The target is an archaeal L-2-amino-thiazoline-4-carboxylic acid hydrolase.

Target sequence: MTEVPDIPLDQIQQRVVAMWMGSFYGSSGYVARKLGKKGLREFQDIGARQVAATFKQLGLDEPESVAMAIATNDKNLFGSQVEVAEGDGFVEIRRLRCGQMGGAKSFARVGASLIAKEHCKTCIESHWQKVFSELKMELQVEHTDEGCIMRISKQKA

Starting minibinder: DMDPPAKEYAGFLLRLADKETEPNDKDILRMYAKLKMSTSMPREEAQAMLAEMLREFDGVLRRLQ

Folding the sequences together gives this model.
């Protein structure tokens, strides 16, 4: 009988980050295989609505507060190099180096679905675009080789 | 009190996992469901669940690293 060792809290946090990345693409890949493209789209819609509802419950309903919450998680959970910049009527999340891209590449190498191969498209079109739509915000994205720039503003009345 | 959106999503994932017979897919769905549940728990309860998950899903976690 072998005792399972305790692990330090900081290593728990690193493994929790891996759980989030793998769970997202693992679950999405499963849904795509079992329920096809329509089922995957509905799965993604439900997930995005849950995230938007969570932001609303936390009182994060302004572009600046939502952007900072997203960037904070991106830096701390995914190891991204990220900045937040405010402009006239908008806020930008600037992912100088996106840690999520690294996780997606690893998942794609182990035979993951096409979803992981198109991570940046999935991340924006299948998730954040839908989240911001639920929050009545507009999202514009410039993709770069190592990350992206997300520009967020309120939708016009 | 309204049901937390994360708890509803976790319930959906668990129902999918209950129907799945492939062990790897089942574990992935269960792992994601438990991650979502932990976001709606008090801190101490969430920490205990996360520690248990690291032990329960050790094999899946190694493949993700």
């Amino acid at each position: 009988m072998t005792e399972v060792p305790d692990i330090p809290l900081d290593q728990i946090q690193q493994r929790v980050v891996a759980m989030w990345m793998g769970s997202f693409y693992g679950s999405s890949g499963y849904v795509a295989r079992k329920l096809g493209k329509k089922g995957l789209r509905e799965f993604q819609d439900i997930g995005a609505r849950q995230v938007a509802a969570t932001f609303k419950q936390l009182g994060l309903d302004e572009p600046e507060s939502v952007a900072m919450a997203i960037a904070t998680n991106d830096k701390n959970l995914f190891g991204s190099q990220v900045e937040v910049a405010e402009g006239d009527g908008f806020v930008e999340i600037r992912r100088l180096r996106c840690g999520q891209m690294g996780g997606a590449k690893s998942f794609a190498r182990v035979g993951a679905s096409l979803i992981a191969k198109e991570h940046c498209k999935t991340c924006i079109e299948s998730h954040w675009q839908k989240v911001f739509s639920e929050l009545k915000m507009e999202l514009q994205v410039e993709h770069t080789d190592e990350g992206c720039i997300m520009r967020i503003s309120k939708q016009k009345a | 009190d309204m049901d937390p959106p994360a708890k509803e999503y976790a319930g959906f994932l668990l129902r999918l996992a209950d129907k799945e017979t492939e062990p790897n897919d089942k574990d992935i769905l269960r792992m994601y469901a438990k991650l979502k549940m932990s976001t709606s728990m008090p801190r101490e309860e969430a920490q205990a669940m996360l520690a248990e998950m690291l032990r329960e899903f050790d094999g899946v976690l190694r493949r993700l690293q």

Every structure and binding outcome here was computed, and none was measured in an assay.

In round 1, making P5V/L64M in the starting binder, the initial template, sent predicted binding down. The edits sat in helices 1 and 3. Neither version could be placed reliably on the target, so there were no contacts to explain the drop.

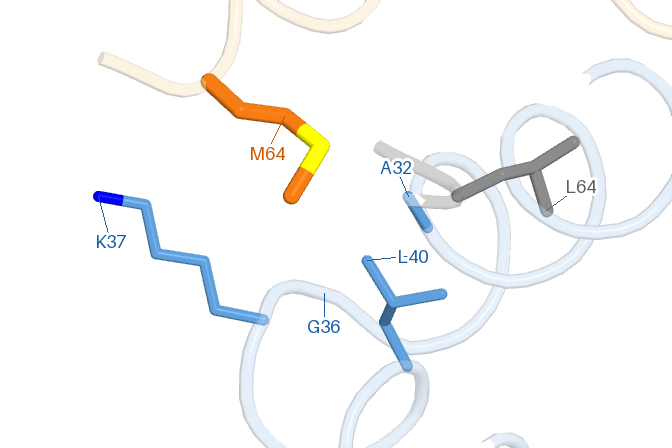
L64M in superposed models near target A32, G36, K37 and L40, with the old side chain gray, the new one orange and target residues blue. In every panel, a dashed line is a polar contact in that particular model; a bond that most other predictions lack is treated as absent in the text.

In round 2, the D1G/F57W variant's modelled grip was looser than the template's. It removed the N-terminal residue's acidic side chain and enlarged an aromatic ring in helix 3. With both edits made together and no dependable pose, neither could be singled out.

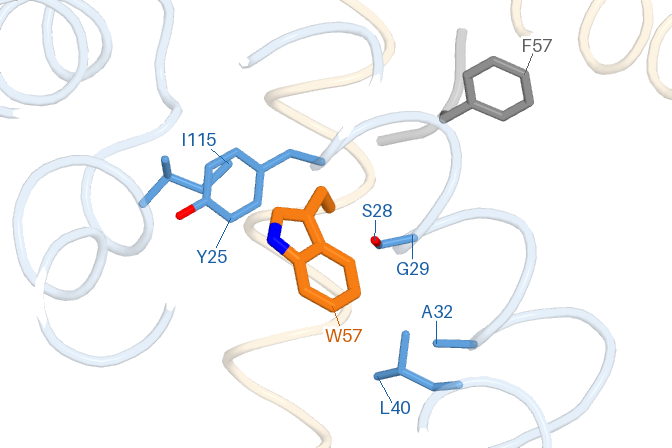
F57W in superposed models, with target Y25, S28, G29 and I115.

In round 3, L29P/L54M behaved as a compromised binder in the prediction. Position 54 in helix 3 stayed hydrophobic, while position 29 put a proline inside helix 2. Proline lacks the backbone NH that a helix uses for hydrogen bonding, which made it a suspect, but the binding mode remained unresolved.

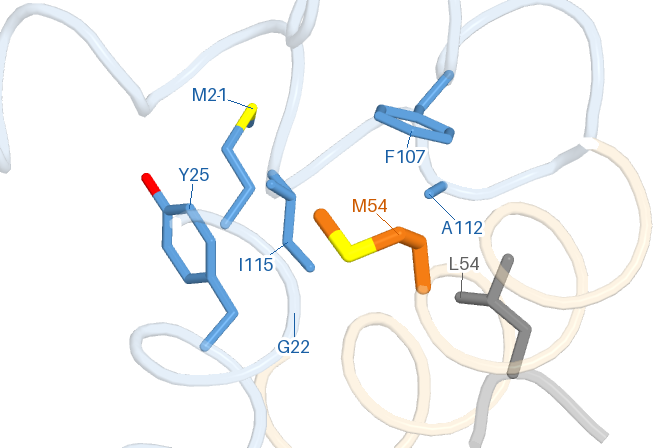
L54M in superposed models, with target M21, G22, Y25 and F107.

In round 4, the D58Q/L64H variant was predicted to bind worse. Helix 3 lost a negative charge and traded a leucine for a more polar ring. Again the placement was too uncertain to say why that hurt.

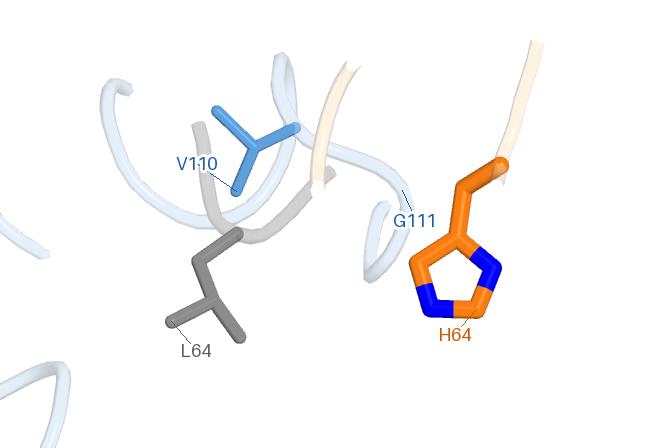
L64H in superposed models, beside target V110 and G111.

In round 5, L29P/L35R was predicted to reduce affinity, so the starting design remained the template. Both edits fell in helix 2, and no trustworthy pose emerged. The result fitted helix disruption by proline, although L29P was never tested alone.

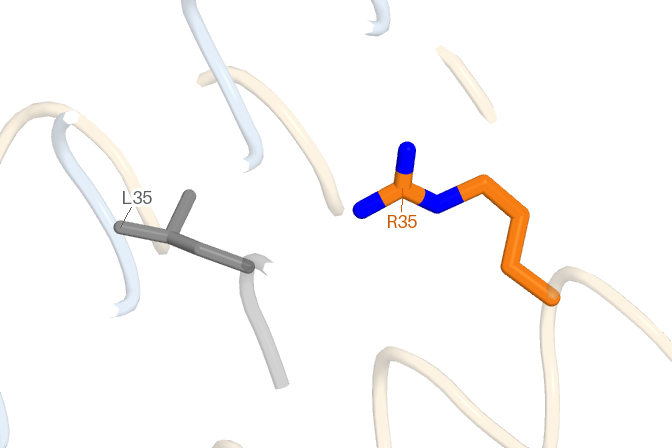
L35R in superposed models, with no target residue close enough to draw.

In round 6, making D3T/T39Q sent predicted binding sharply up, and the binder settled into a well-defined pose. Its T3, in the N-terminal loop, lay against target A53 and Q57, while its Q39 in helix 2 met target W20. Threonine is uncharged and has a methyl group that may suit an alanine neighbour, and glutamine can reach along a tryptophan ring. Either edit could have driven the gain, and both went into the template.

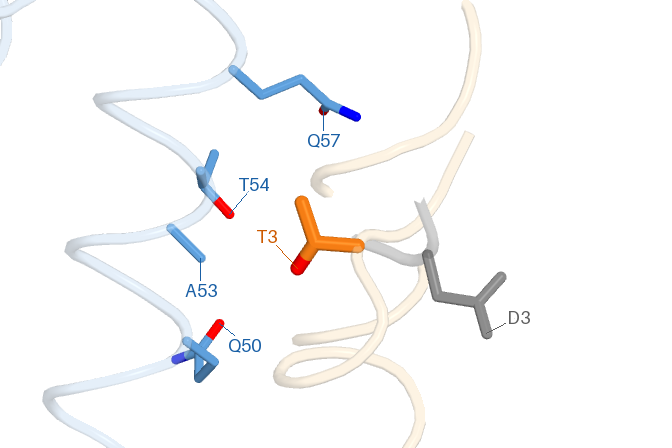
D3T in superposed models, with target Q50, A53, T54 and Q57.

In round 7, the L13F/L35M variant's computed grip was far looser, and its pose became uncertain. In the template, binder L13 in helix 1 had touched target F43, and binder L35 in helix 2 had rested on target M19 and W20. A bulky ring or a more flexible chain may have spoiled the fit of those leucines.

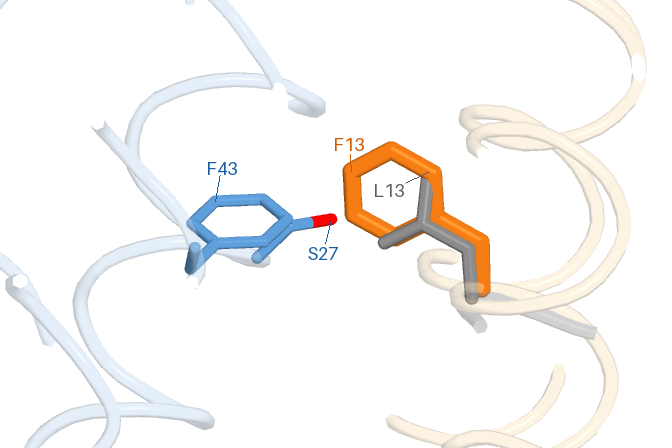
L13F in superposed models, with target S27 and F43.

In round 8, K36I/F57W behaved as an improved binder in the model and became the template. In helix 2, binder K36 had leaned on target W20, whereas I36 met target Q50. In helix 3, F57 had made no consistent contact, but W57 reached target M19, G22, S23 and F107. Glycine leaves a hollow on a helix surface, and the larger ring plausibly filled it.

Binder L54 also picked up target V16, while binder M31, Y32 and L35 lost touch with target S23, W20 and M19, respectively. The tryptophan was an attractive explanation, but this round did not separate the two edits.

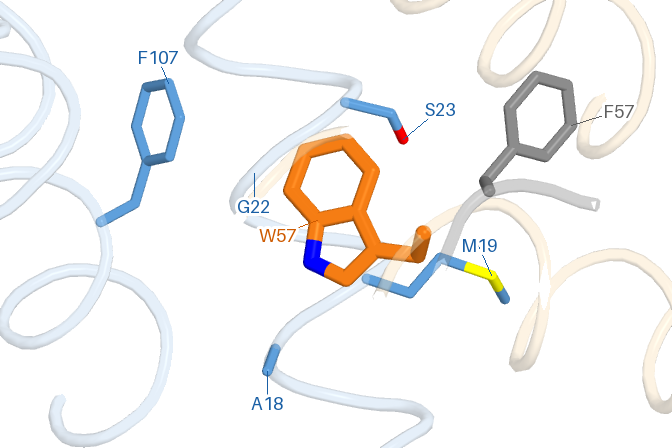
F57W with target A18, M19, G22, S23 and F107.

In round 9, the E8H/L16F variant was predicted to bind far worse and could no longer be placed with confidence. Both edits were in helix 1. Binder E8 had contacted target I46 and formed a salt bridge with target R49, which a mostly neutral histidine could not replace. Binder L16 had sat against target Y30, where phenylalanine may have been too bulky.

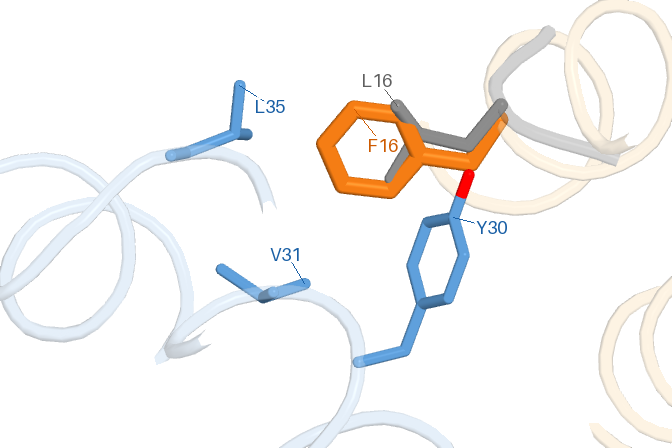
L16F in superposed models, with target Y30, V31 and L35.

In round 10, D1Q/Y9M was predicted to reduce affinity. Binder Q1 kept the backbone hydrogen bond to target Q57. In helix 1, binder Y9 had spanned target F43, I46, G47 and Q50, but M9 reached only the first two, suggesting that a flat ring covered this patch better. Binder E8 also ended up near the like-charged target E42. New contacts from binder F12 to target V31 and binder M31 to target S23 did not compensate, and D1Q may have shared the blame.

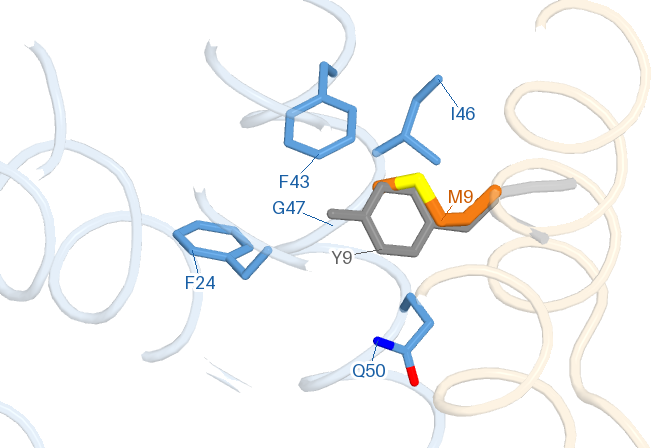
Y9M with target F24, F43, I46, G47 and Q50.

In round 11, making D1G alone sent predicted binding steeply down. The backbone hydrogen bond to target Q57 survived, so the contacts did not explain the loss. Every variant that replaced binder D1 fared worse, which hinted that its charge or its effect on the loop's shape mattered.

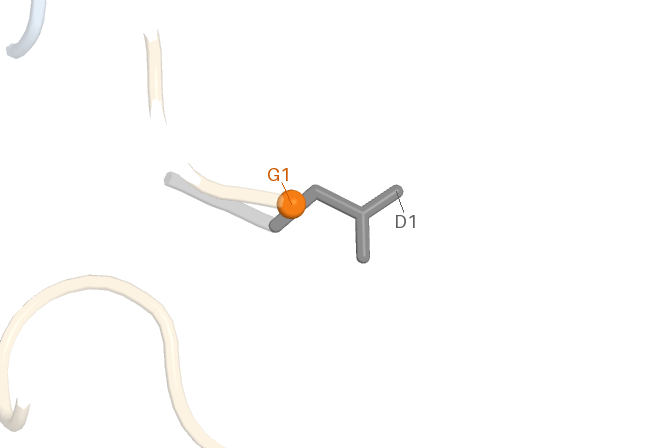
D1G, with no target residue close enough to draw.

In round 12, the M31W variant's modelled grip was far looser than before. This helix 2 position still touched target M19, and binder Y32 regained target W20. However, binder I28 and W57 both lost target S23, and binder L35 lost target W20. The large ring probably crowded its neighbours away from the target helix.

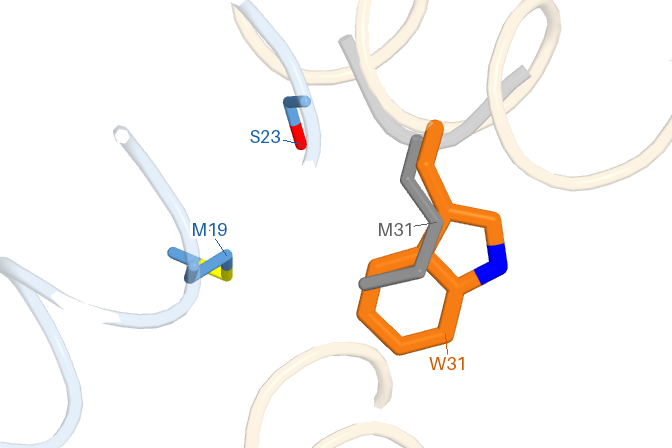
M31W with target M19 and S23.

In round 13, M53A behaved as a badly compromised binder in the prediction. Binder M53 in helix 3 had reached target M19, and alanine made no lasting contact. Binder L54 also lost target R15 and V16, and binder W57 lost target S23. Helix 2 recovered the contacts that M31, Y32 and L35 had shed in round 8, but that was not enough. The long methionine seemed to help seat helix 3.

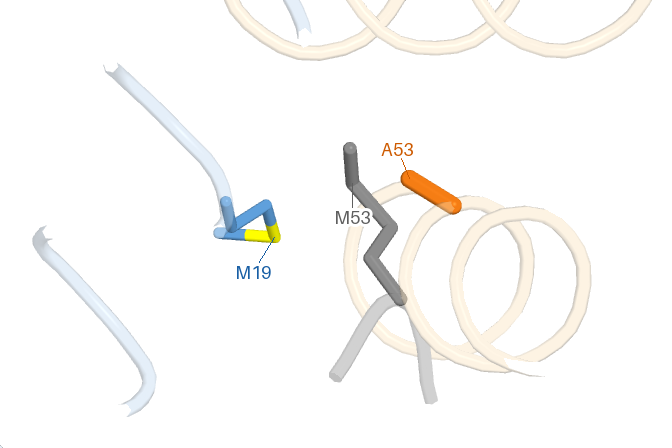
M53A beside target M19.

In round 14, the M53A/G59A variant was predicted to bind far worse than the template. Binder A53 only grazed target M19, and binder L54 and W57 again lost target V16 and S23, respectively. Position 59, also in helix 3, had no stable contact before or after. Alanine usually favors a helix more than glycine does, but any such benefit apparently could not replace the missing packing.

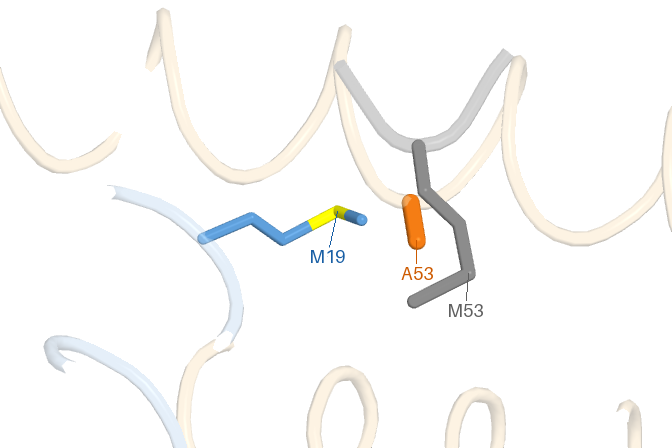
M53A in the M53A/G59A variant, beside target M19.

In round 15, M31V was predicted to enhance affinity, and it joined the template. Binder V31 kept target M19 and added target S23. Binder L35 regained target M19, although binder L54 let go of target V16. With valine ahead of methionine and tryptophan far behind, the likely lesson was that a compact side chain here let the helices fit together more snugly.

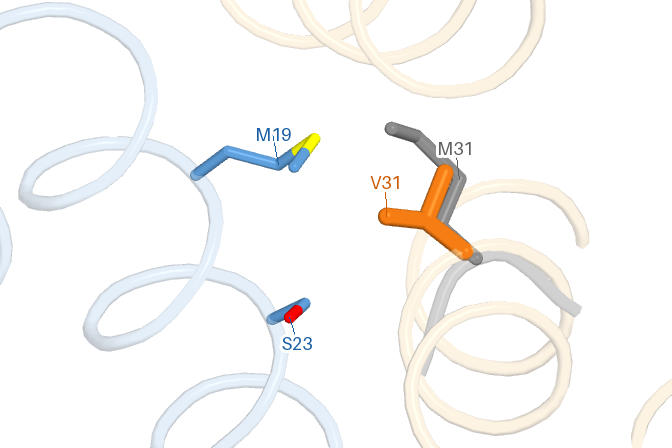
M31V with target M19 and S23.

In round 16, making L54Q/L64Y in helix 3 lowered predicted binding. Binder L54 had lain against target R15 and M19, whereas Q54 merely brushed M19, and binder L35 and M53 lost that methionine too. Binder Y64 kept target V110 and added A112. A polar amide may have disturbed the hydrophobic cluster by more than the tyrosine could repay, though neither edit was tested alone.

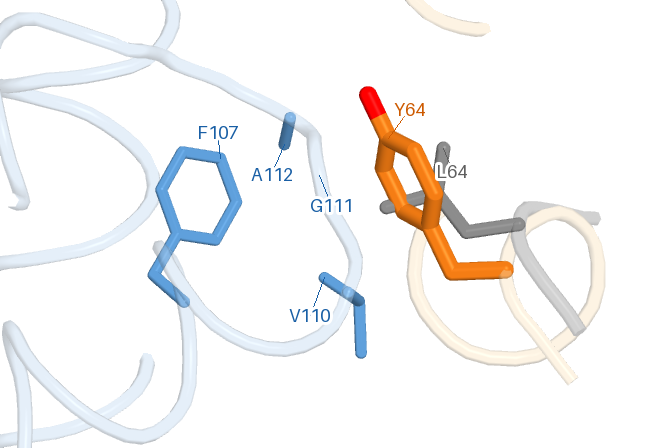
L64Y with target F107, V110, G111 and A112.

In round 17, the L13V variant's computed grip was about as tight as before, and the template kept its leucine. The shorter valine scarcely reached target F43, but binder F12 gained target E42 and I46, and binder L16 gained target L35. The binder's own L35 lost target M19. Neighbours in helix 1 appeared to make up for the smaller side chain.

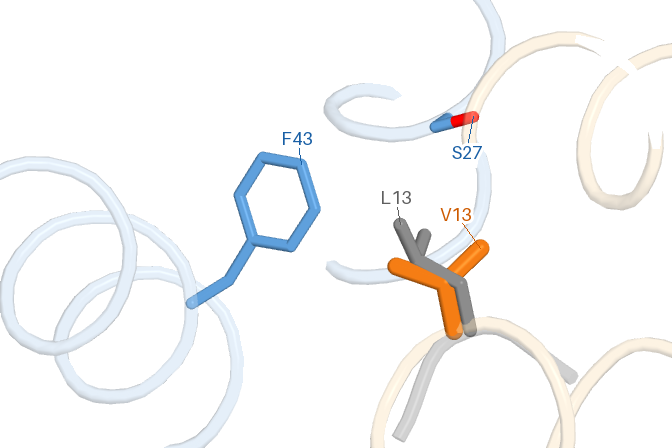
L13V with target S27 and F43.

In round 18, A6N/W57M behaved as a severely compromised binder in the model, with no reliable pose. Binder A6 in helix 1 had only skimmed target Q50, while binder W57 had covered target M19, G22, S23 and F107. Losing that broad ring was the likelier cause, but asparagine is a poor helix former and could have contributed.

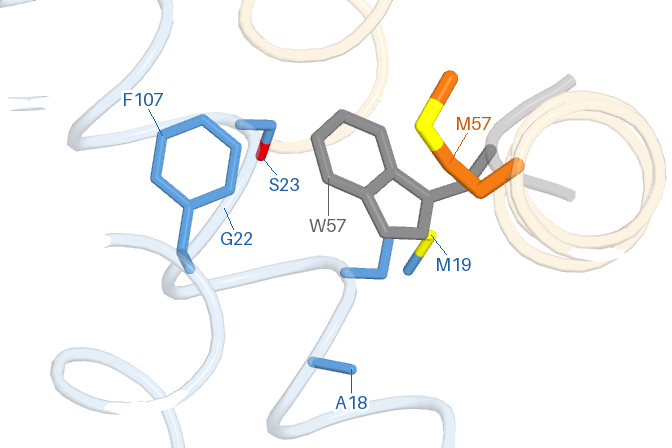
W57M in superposed models, with target A18, M19, G22, S23 and F107.

The best design was the round 15 template, carrying D3T/M31V/K36I/T39Q/F57W. It had a confidently modelled interface and was predicted to bind far better than the start.

Final sequence: DMTPPAKEYAGFLLRLADKETEPNDKDILRVYAKLIMSQSMPREEAQAMLAEMLREWDGVLRRLQ

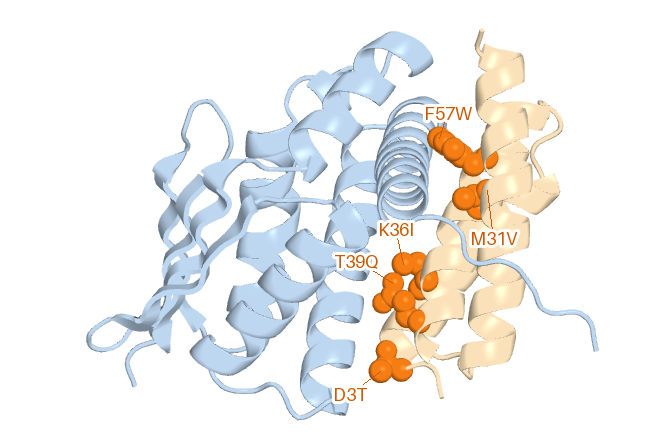
The final complex, with the target pale blue, the binder pale orange and side chains that differ from the start as orange spheres.

If you design against this site, the predictions favored hydrophobic side chains of the right size around target M19, W20, G22 and S23. On the binder, that meant a compact V31, a long M53, leucines at 35 and 54, and a broad W57 that also reached target F107. A second patch, around target F43, I46, G47 and Q50, was covered by the binder's aromatic Y9, F12 and Y32, together with I36 and a leucine at 13, where valine did about as well.

Around that core, the favored design placed D1 and T3 at target Q57, and L16 and L29 at target Y30. Binder E20 hydrogen-bonded to that tyrosine, and binder D25 and D58 formed salt bridges with target R33 and R15, respectively, although no round isolated these polar pairings.

The predictions argued most directly against tryptophan at binder position 31, alanine at 53 and glycine at 1. From paired edits, and so with less certainty, they also disfavored proline in helix 2, phenylalanine at 13 or 16, a polar residue at 54, and giving up the acid at 8 or the rings at 9 and 57.